# Editing a nanobody against SepF

The target is the cell division protein SepF from Acaryochloris.

Target sequence: MDNLLPFQAISPHKIRVFHPKSFEDAQEAINAMKTDDMLLVNLAALENKLAQRLTDYLAGSTFALSGERMEIGRGVFLFAPPSFLISRMMASA

Starting nanobody, numbered sequentially rather than by an antibody scheme: EVQLLESGGGLVQPGGSLRLSCAASGFTLSDYTVSWVRQAPGKGPEWVSGIIDIGGILYYARSVEGRFTISRDNSKNTLYLQMNSLRAEDTAVYYCAKFLEEDDPIISVDKSHRGQGTLVTVSS

Folding the sequences together gives this model.
């Protein structure tokens, strides 16, 4: 228990994975993006109305932060703050 | 028992190139988000690049755009970082990190597994 990773405590977070079930969860996701984290957000388990509202909220917030959004699967999104670039992996061998 | 073993660091002149390797054991690289993190002297850790297992997405810090290329060889369970056009500010210990599976609404990288690191020094 004394052997914490050296860069965990105050270290920049890299990717946060969310399965938001509420608006409060989405608000925590936006706060993470403000600290320069990328977000992987899975909305696939939500009812369509809530999923749409959370998607709109996150998209608008991401735009306000000058970030990027990419839908990477049905109901699964990647949100990137402006300090990162995202692209699809080439499928070559 | 998850292990990550970084190698390939060294001393290189500005403008030079290095290829870092991360041999993984105890898990299959392609099943997880994996990334390179670096820590320069006097600074906190900085995320450099990674591969997201869902959707096949690559990501890079803007500071390394066009200079670094992440890749993996699934047959060797090994992650790579090709570093070109190296600059003094790239001097750091580079770590390979595995992210934990997501089972709850919020995951941080607090419990990511990482190796011992490999030192890259860019200096004349």

All structures and binding outcomes here are computed, not measured.

## CDR2 along the target's strand

The binder edit L58H weakens predicted binding. In the starting design, our baseline, L58 of CDR2 forms a backbone hydrogen bond with target S87 and rests against target M89. With histidine, the model finds no convincing placement for the nanobody. A polar ring may be a poor substitute for leucine beside a greasy methionine.

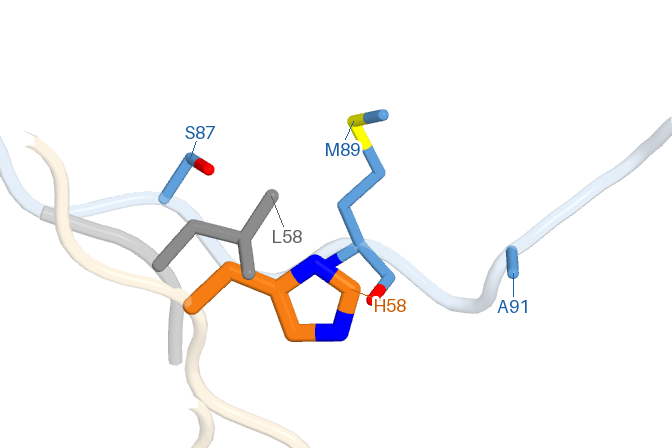
L58H, with the old side chain in gray, the new one in orange, and target S87, M89 and A91 in blue. Here and below, any dashes link polar atoms that lie close in one sampled model; a bond that most other predictions lack is treated as absent in the text.

In silico, the T33I/I57N variant's affinity declines relative to the baseline. Binder T33, in CDR1, only grazes target I15, while I57, in CDR2, nestles against target M70, I72 and R88. The variant has no reliable pose. Putting a polar asparagine in that largely hydrophobic patch is a plausible cause, though the two edits cannot be separated.

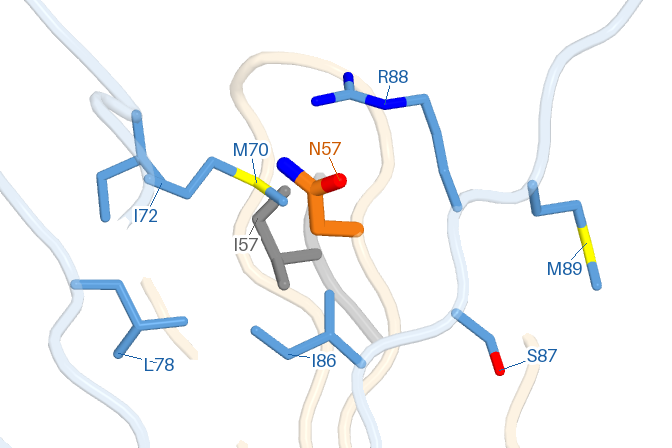
I57N among target M70, I72, L78, I86 and R88.

## The CDR3 loop and the CDR2 turn

I106D is predicted to make the nanobody bind better, and this variant becomes the baseline. Neither isoleucine nor aspartate at this CDR3 position keeps a lasting contact with SepF, so contacts do not explain the gain. One possibility is that a charged side chain suits a water-exposed part of the loop better than a hydrophobic one.

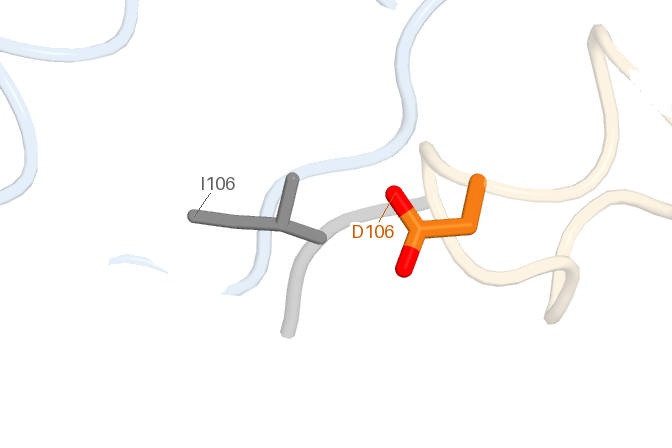
I106D, with the old binder laid onto the new pose and no target residue close enough to draw.

The I54R/G56I variant binds worse in the model. In the CDR2 turn, I54 leans on target I72, and arginine gives up that hydrophobic contact without finding another partner. Position 56 keeps its backbone hydrogen bond to target M89, but the pose shifts and binder I57 comes away from target S87. Either the lost packing or a branched residue replacing flexible glycine could be responsible.

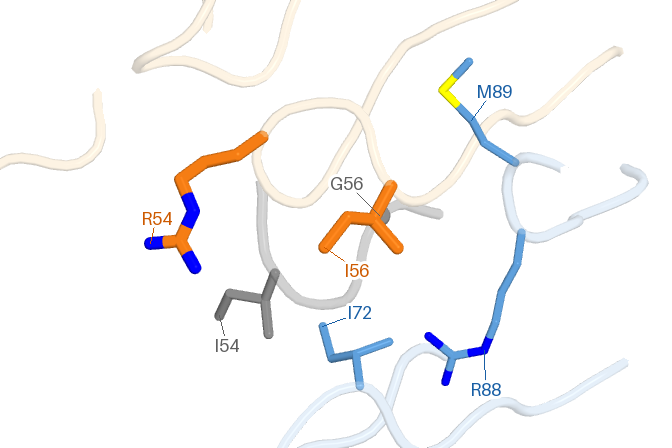
I54R and G56I beside target I72, R88 and M89.

No effect on affinity is expected from I107A/V109I, so the baseline stays. In CDR3, I107 lies against target K14 and V109 just brushes target S11. Neither replacement stays in touch with SepF, which suggests that these contacts contribute little.

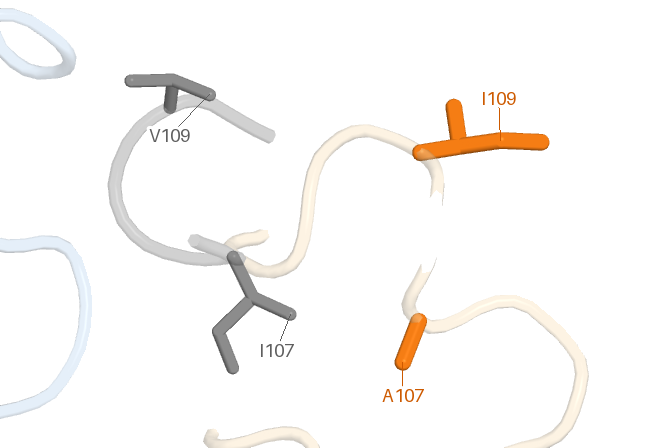
I107A and V109I, with the old binder laid onto the new pose and no target residue near enough to show.

Compared with the baseline, the binder carrying I107S shows about the same predicted affinity, and the baseline is unchanged. The small, polar serine lets go of target K14, and the pose shifts. This edit alone supports the idea that position 107 does not need a large hydrophobic side chain.

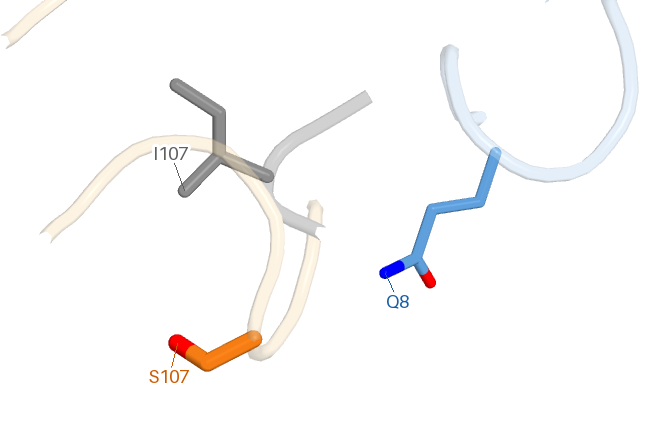
I107S near target Q8, with the old binder laid onto the new pose.

## Around the target's hydrophobic face

Y59L weakens modelled binding. In the baseline, this CDR2 tyrosine sits against target M38 and F84. Leucine keeps M38 and trades F84 for target I15, L78 and I86. Its neighbours adjust too: binder W47 and L58 gain packing with target M38 and S87 respectively, while binder I57 loses target S87 and binder A61 loses target F84. Touching more residues is evidently not enough, and the broad, flat tyrosine may simply fit this surface better.

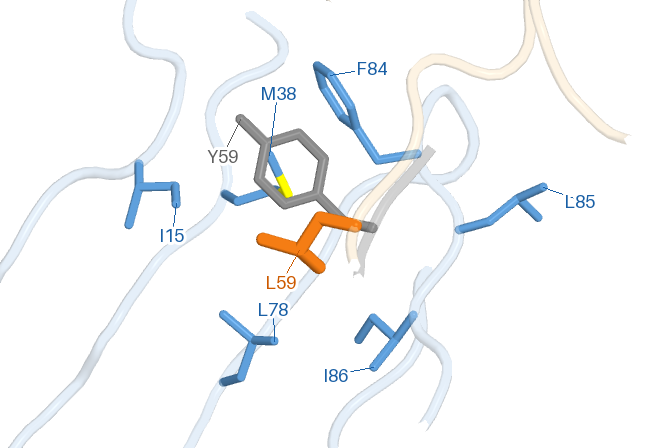
Y59L among target I15, M38, L78, F84 and I86.

The computed affinity of the D103N variant falls below the baseline's. D103, in CDR3, has no regular partner on SepF, and asparagine only skims target V17. Because the edit removes a negative charge while keeping nearly the same shape, the charge may matter, though the contacts do not show how.

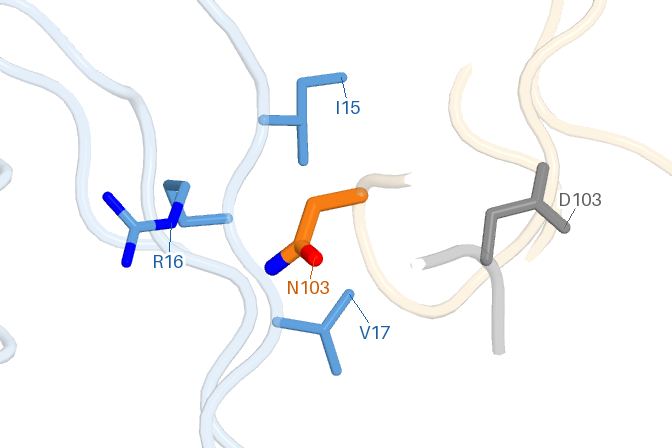
D103N near target I15, R16 and V17, with the old binder laid onto the new pose.

Y59M/D103I makes predicted binding far worse. It removes both the tyrosine ring that meets target M38 and F84 and the charge at binder position 103, and the complex can no longer be modelled with confidence. Both positions have already proved sensitive, so this variant alone cannot divide the blame.

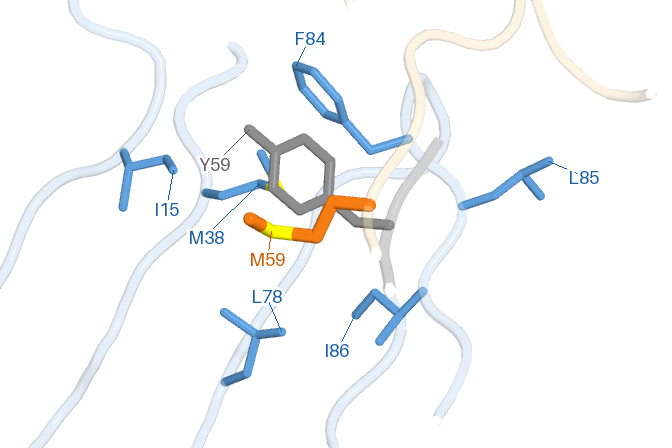
Y59M with target I15, M38, L78, F84 and I86.

The I57M/Y59M variant is also predicted to bind far worse. Baseline I57 fits against target M70, I72, S87 and R88, close to where Y59 meets target M38 and F84. With methionine at both binder positions, no dependable pose emerges. Methionine is hydrophobic but flexible, so the loss hints that side-chain shape matters here.

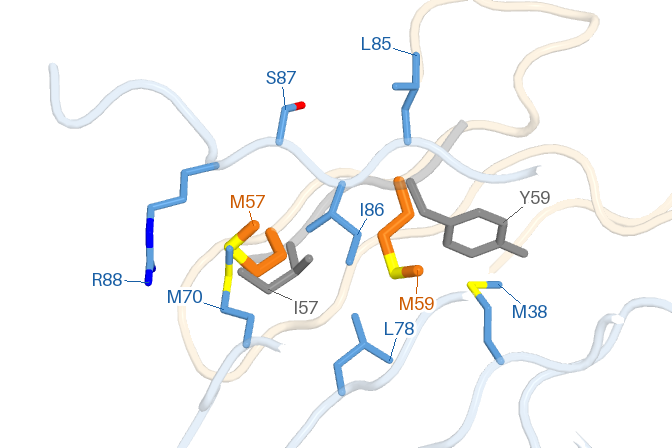
I57M and Y59M facing target M38, M70, L78, I86 and R88.

The predicted effect of G56W on affinity is detrimental. Tryptophan preserves the CDR2 backbone hydrogen bond to target M89 and adds packing against that residue, while binder D110 gains a backbone hydrogen bond to target Q8. These additions do not account for the loss. Perhaps the turn accommodates such a bulky residue poorly.

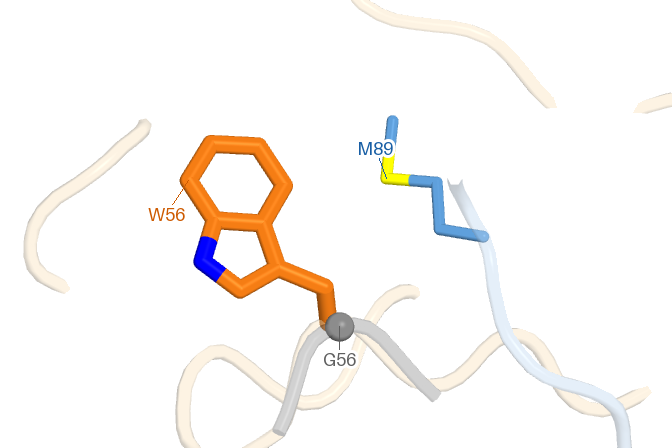
G56W next to target M89.

Against the baseline, the binder carrying L100D/I107A shows a loss of computed affinity. Position 100, in CDR3, has no persistent target contact before or after, and A107 drops the contact with target K14. Since losing that contact is tolerated in earlier variants, L100D is the likelier cause, perhaps through loop shape, but it is not tested alone.

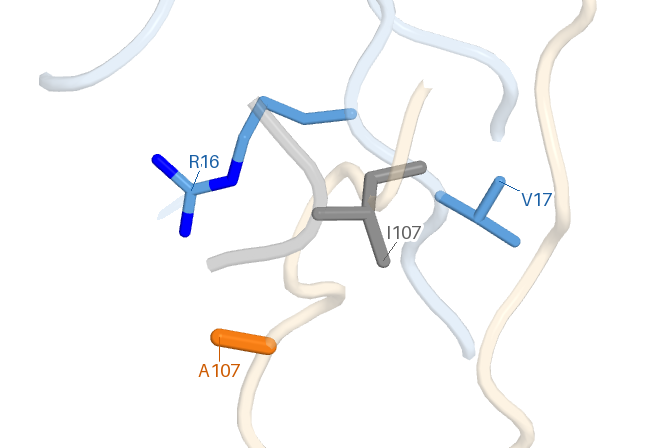
I107A near target R16 and V17, with the old binder laid onto the new pose.

Y59M on its own greatly weakens predicted binding. Without the tyrosine against target M38 and F84, the model cannot settle on a bound arrangement. This edit is therefore enough to produce a large loss like those of the two double variants containing it. With leucine also falling short, position 59 appears to need more than hydrophobicity, possibly a rigid aromatic ring.

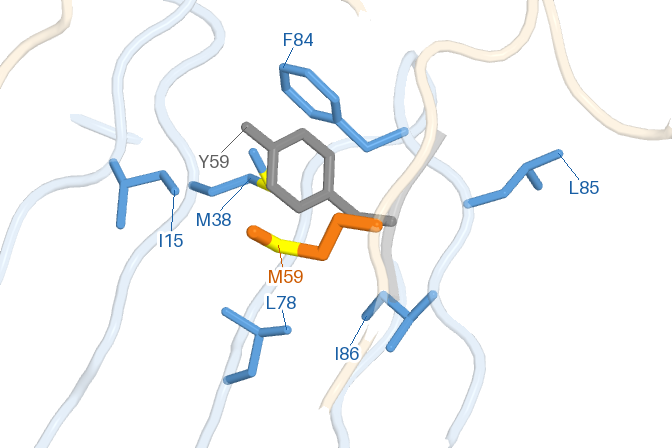
Y59M beside target I15, M38, L78 and F84 to I86.

## Positions 56, 106 and 107 in the binder's loops

In silico, the G56P/I107S variant's affinity improves, and both edits join I106D in the baseline. P56 retains the backbone hydrogen bond to target M89 and now presses against that residue, while S107 releases target K14. The pose shifts, bringing binder I57 onto target L78 and I86, and binder framework R72 onto target M89.

Because I107S alone is neutral, proline probably drives the gain. Contact with M89 cannot be the whole reason, since tryptophan makes it too. Proline's compact ring may instead hold the turn in a shape that seats CDR2 well.

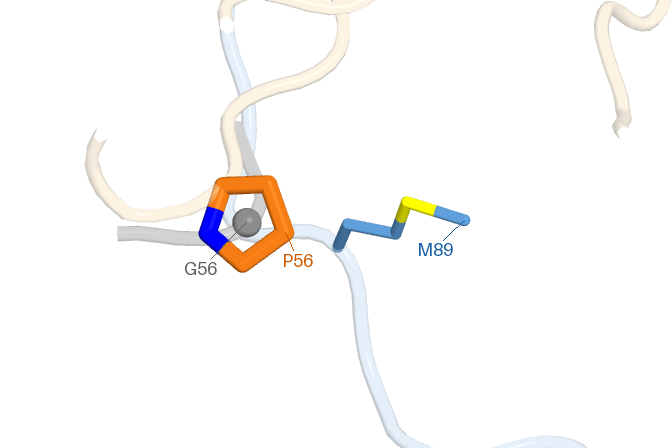
G56P alongside target M89.

D106V is predicted to make the nanobody bind far worse. Neither residue engages SepF steadily. Elsewhere, binder V37 and P45 pick up target F7, and binder W47 hydrogen bonds to the backbone of target H13, none of which explains the drop. The result does agree with I106D: this CDR3 position seems to prefer aspartate to a branched hydrophobic residue.

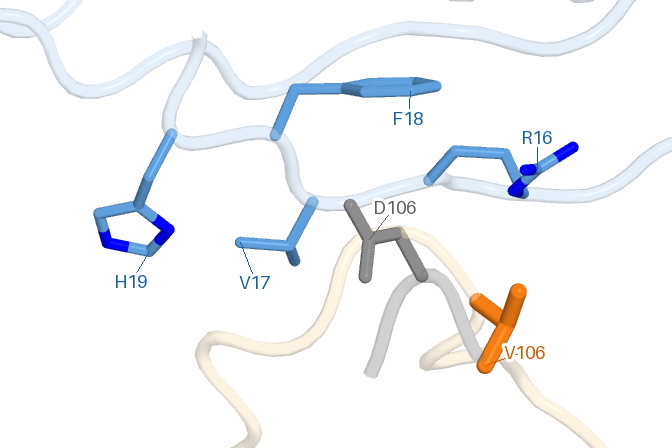
D106V with target R16, V17, F18 and H19.

The P56G/D106I variant, which restores two starting residues, binds far worse in the model. Glycine keeps the backbone hydrogen bond to target M89 but loses the packing there, and binder I57 parts from target I86. Position 106 still has no stable partner. New contacts from binder V2 and Q3 to the target's N-terminal N3 and L4 do not compensate. Earlier variants suggest that both reversions cost something, though their shares are unknown.

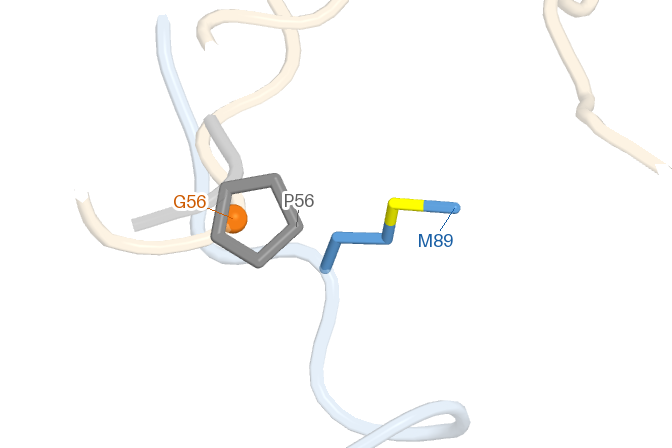
P56G beside target M89.

## CDR3 at target I15 and V17

The expected effect of E101L on affinity is beneficial, and the edit is carried into the baseline. The CDR3 glutamate has no consistent contact with SepF, whereas leucine tucks against target I15, V17 and L40. These strand residues form a hydrophobic patch that offers little to a carboxylate, so covering it with a nonpolar side chain likely explains the gain.

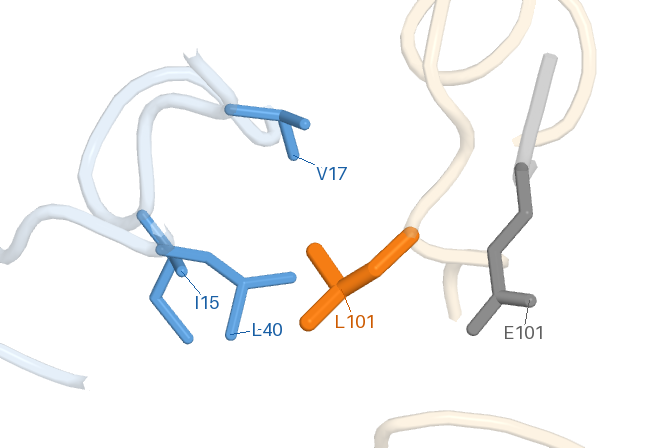
E101L with target I15, V17 and L40.

Relative to the baseline, the binder carrying F99Y/L101F loses predicted affinity. Binder F99 rests on target P12, but tyrosine contacts target I15 instead. Phenylalanine at 101 keeps target I15 and V17 while losing L40. Its ring may fit the patch less well than leucine, or the added hydroxyl at 99 may move the loop; the pair leaves this open.

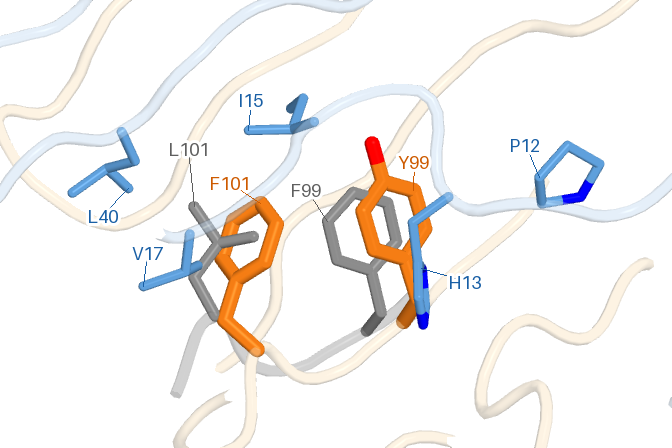
F99Y and L101F near target P12, H13, I15, V17 and L40.

## The whole interface

The best design carries G56P/E101L/I106D/I107S. It is predicted to bind far better than the starting nanobody, with moderate confidence in the modelled interface.

Its sequence: EVQLLESGGGLVQPGGSLRLSCAASGFTLSDYTVSWVRQAPGKGPEWVSGIIDIGPILYYARSVEGRFTISRDNSKNTLYLQMNSLRAEDTAVYYCAKFLLEDDPDSSVDKSHRGQGTLVTVSS

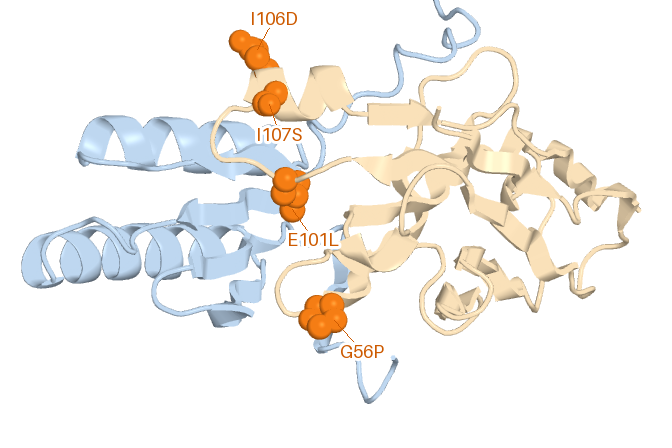
The whole complex, with SepF in pale blue, the nanobody in pale orange, and the G56P/E101L/I106D/I107S side chains as orange spheres.

The predictions favor a binder that pairs its backbone with the target's S83 to M89 stretch, here through P56, L58, Y60 and R62, and covers the neighbouring hydrophobic surface with well-fitting side chains. In CDR2, that means I54 against target I72, I57 among target M70, I72, L78 and I86, L58 against target M89, and especially Y59 against target M38 and F84. Proline is the preferred residue of those tried at binder position 56.

In CDR3, they favor leucine at 101 over target I15, V17 and L40, with F99 kept beside target P12. Aspartate is preferred at 103, where it hydrogen bonds to target H19 in the best design, and at 106, despite having no steady contact there. Position 107 tolerates a small side chain.

The predictions argue against polar or charged residues at CDR2's hydrophobic contacts, bulk at 56, leucine or methionine at 59, removing the charge at 103, and branched hydrophobic residues at 106. On this target, they reward the fit of a side chain more than the number of residues it touches.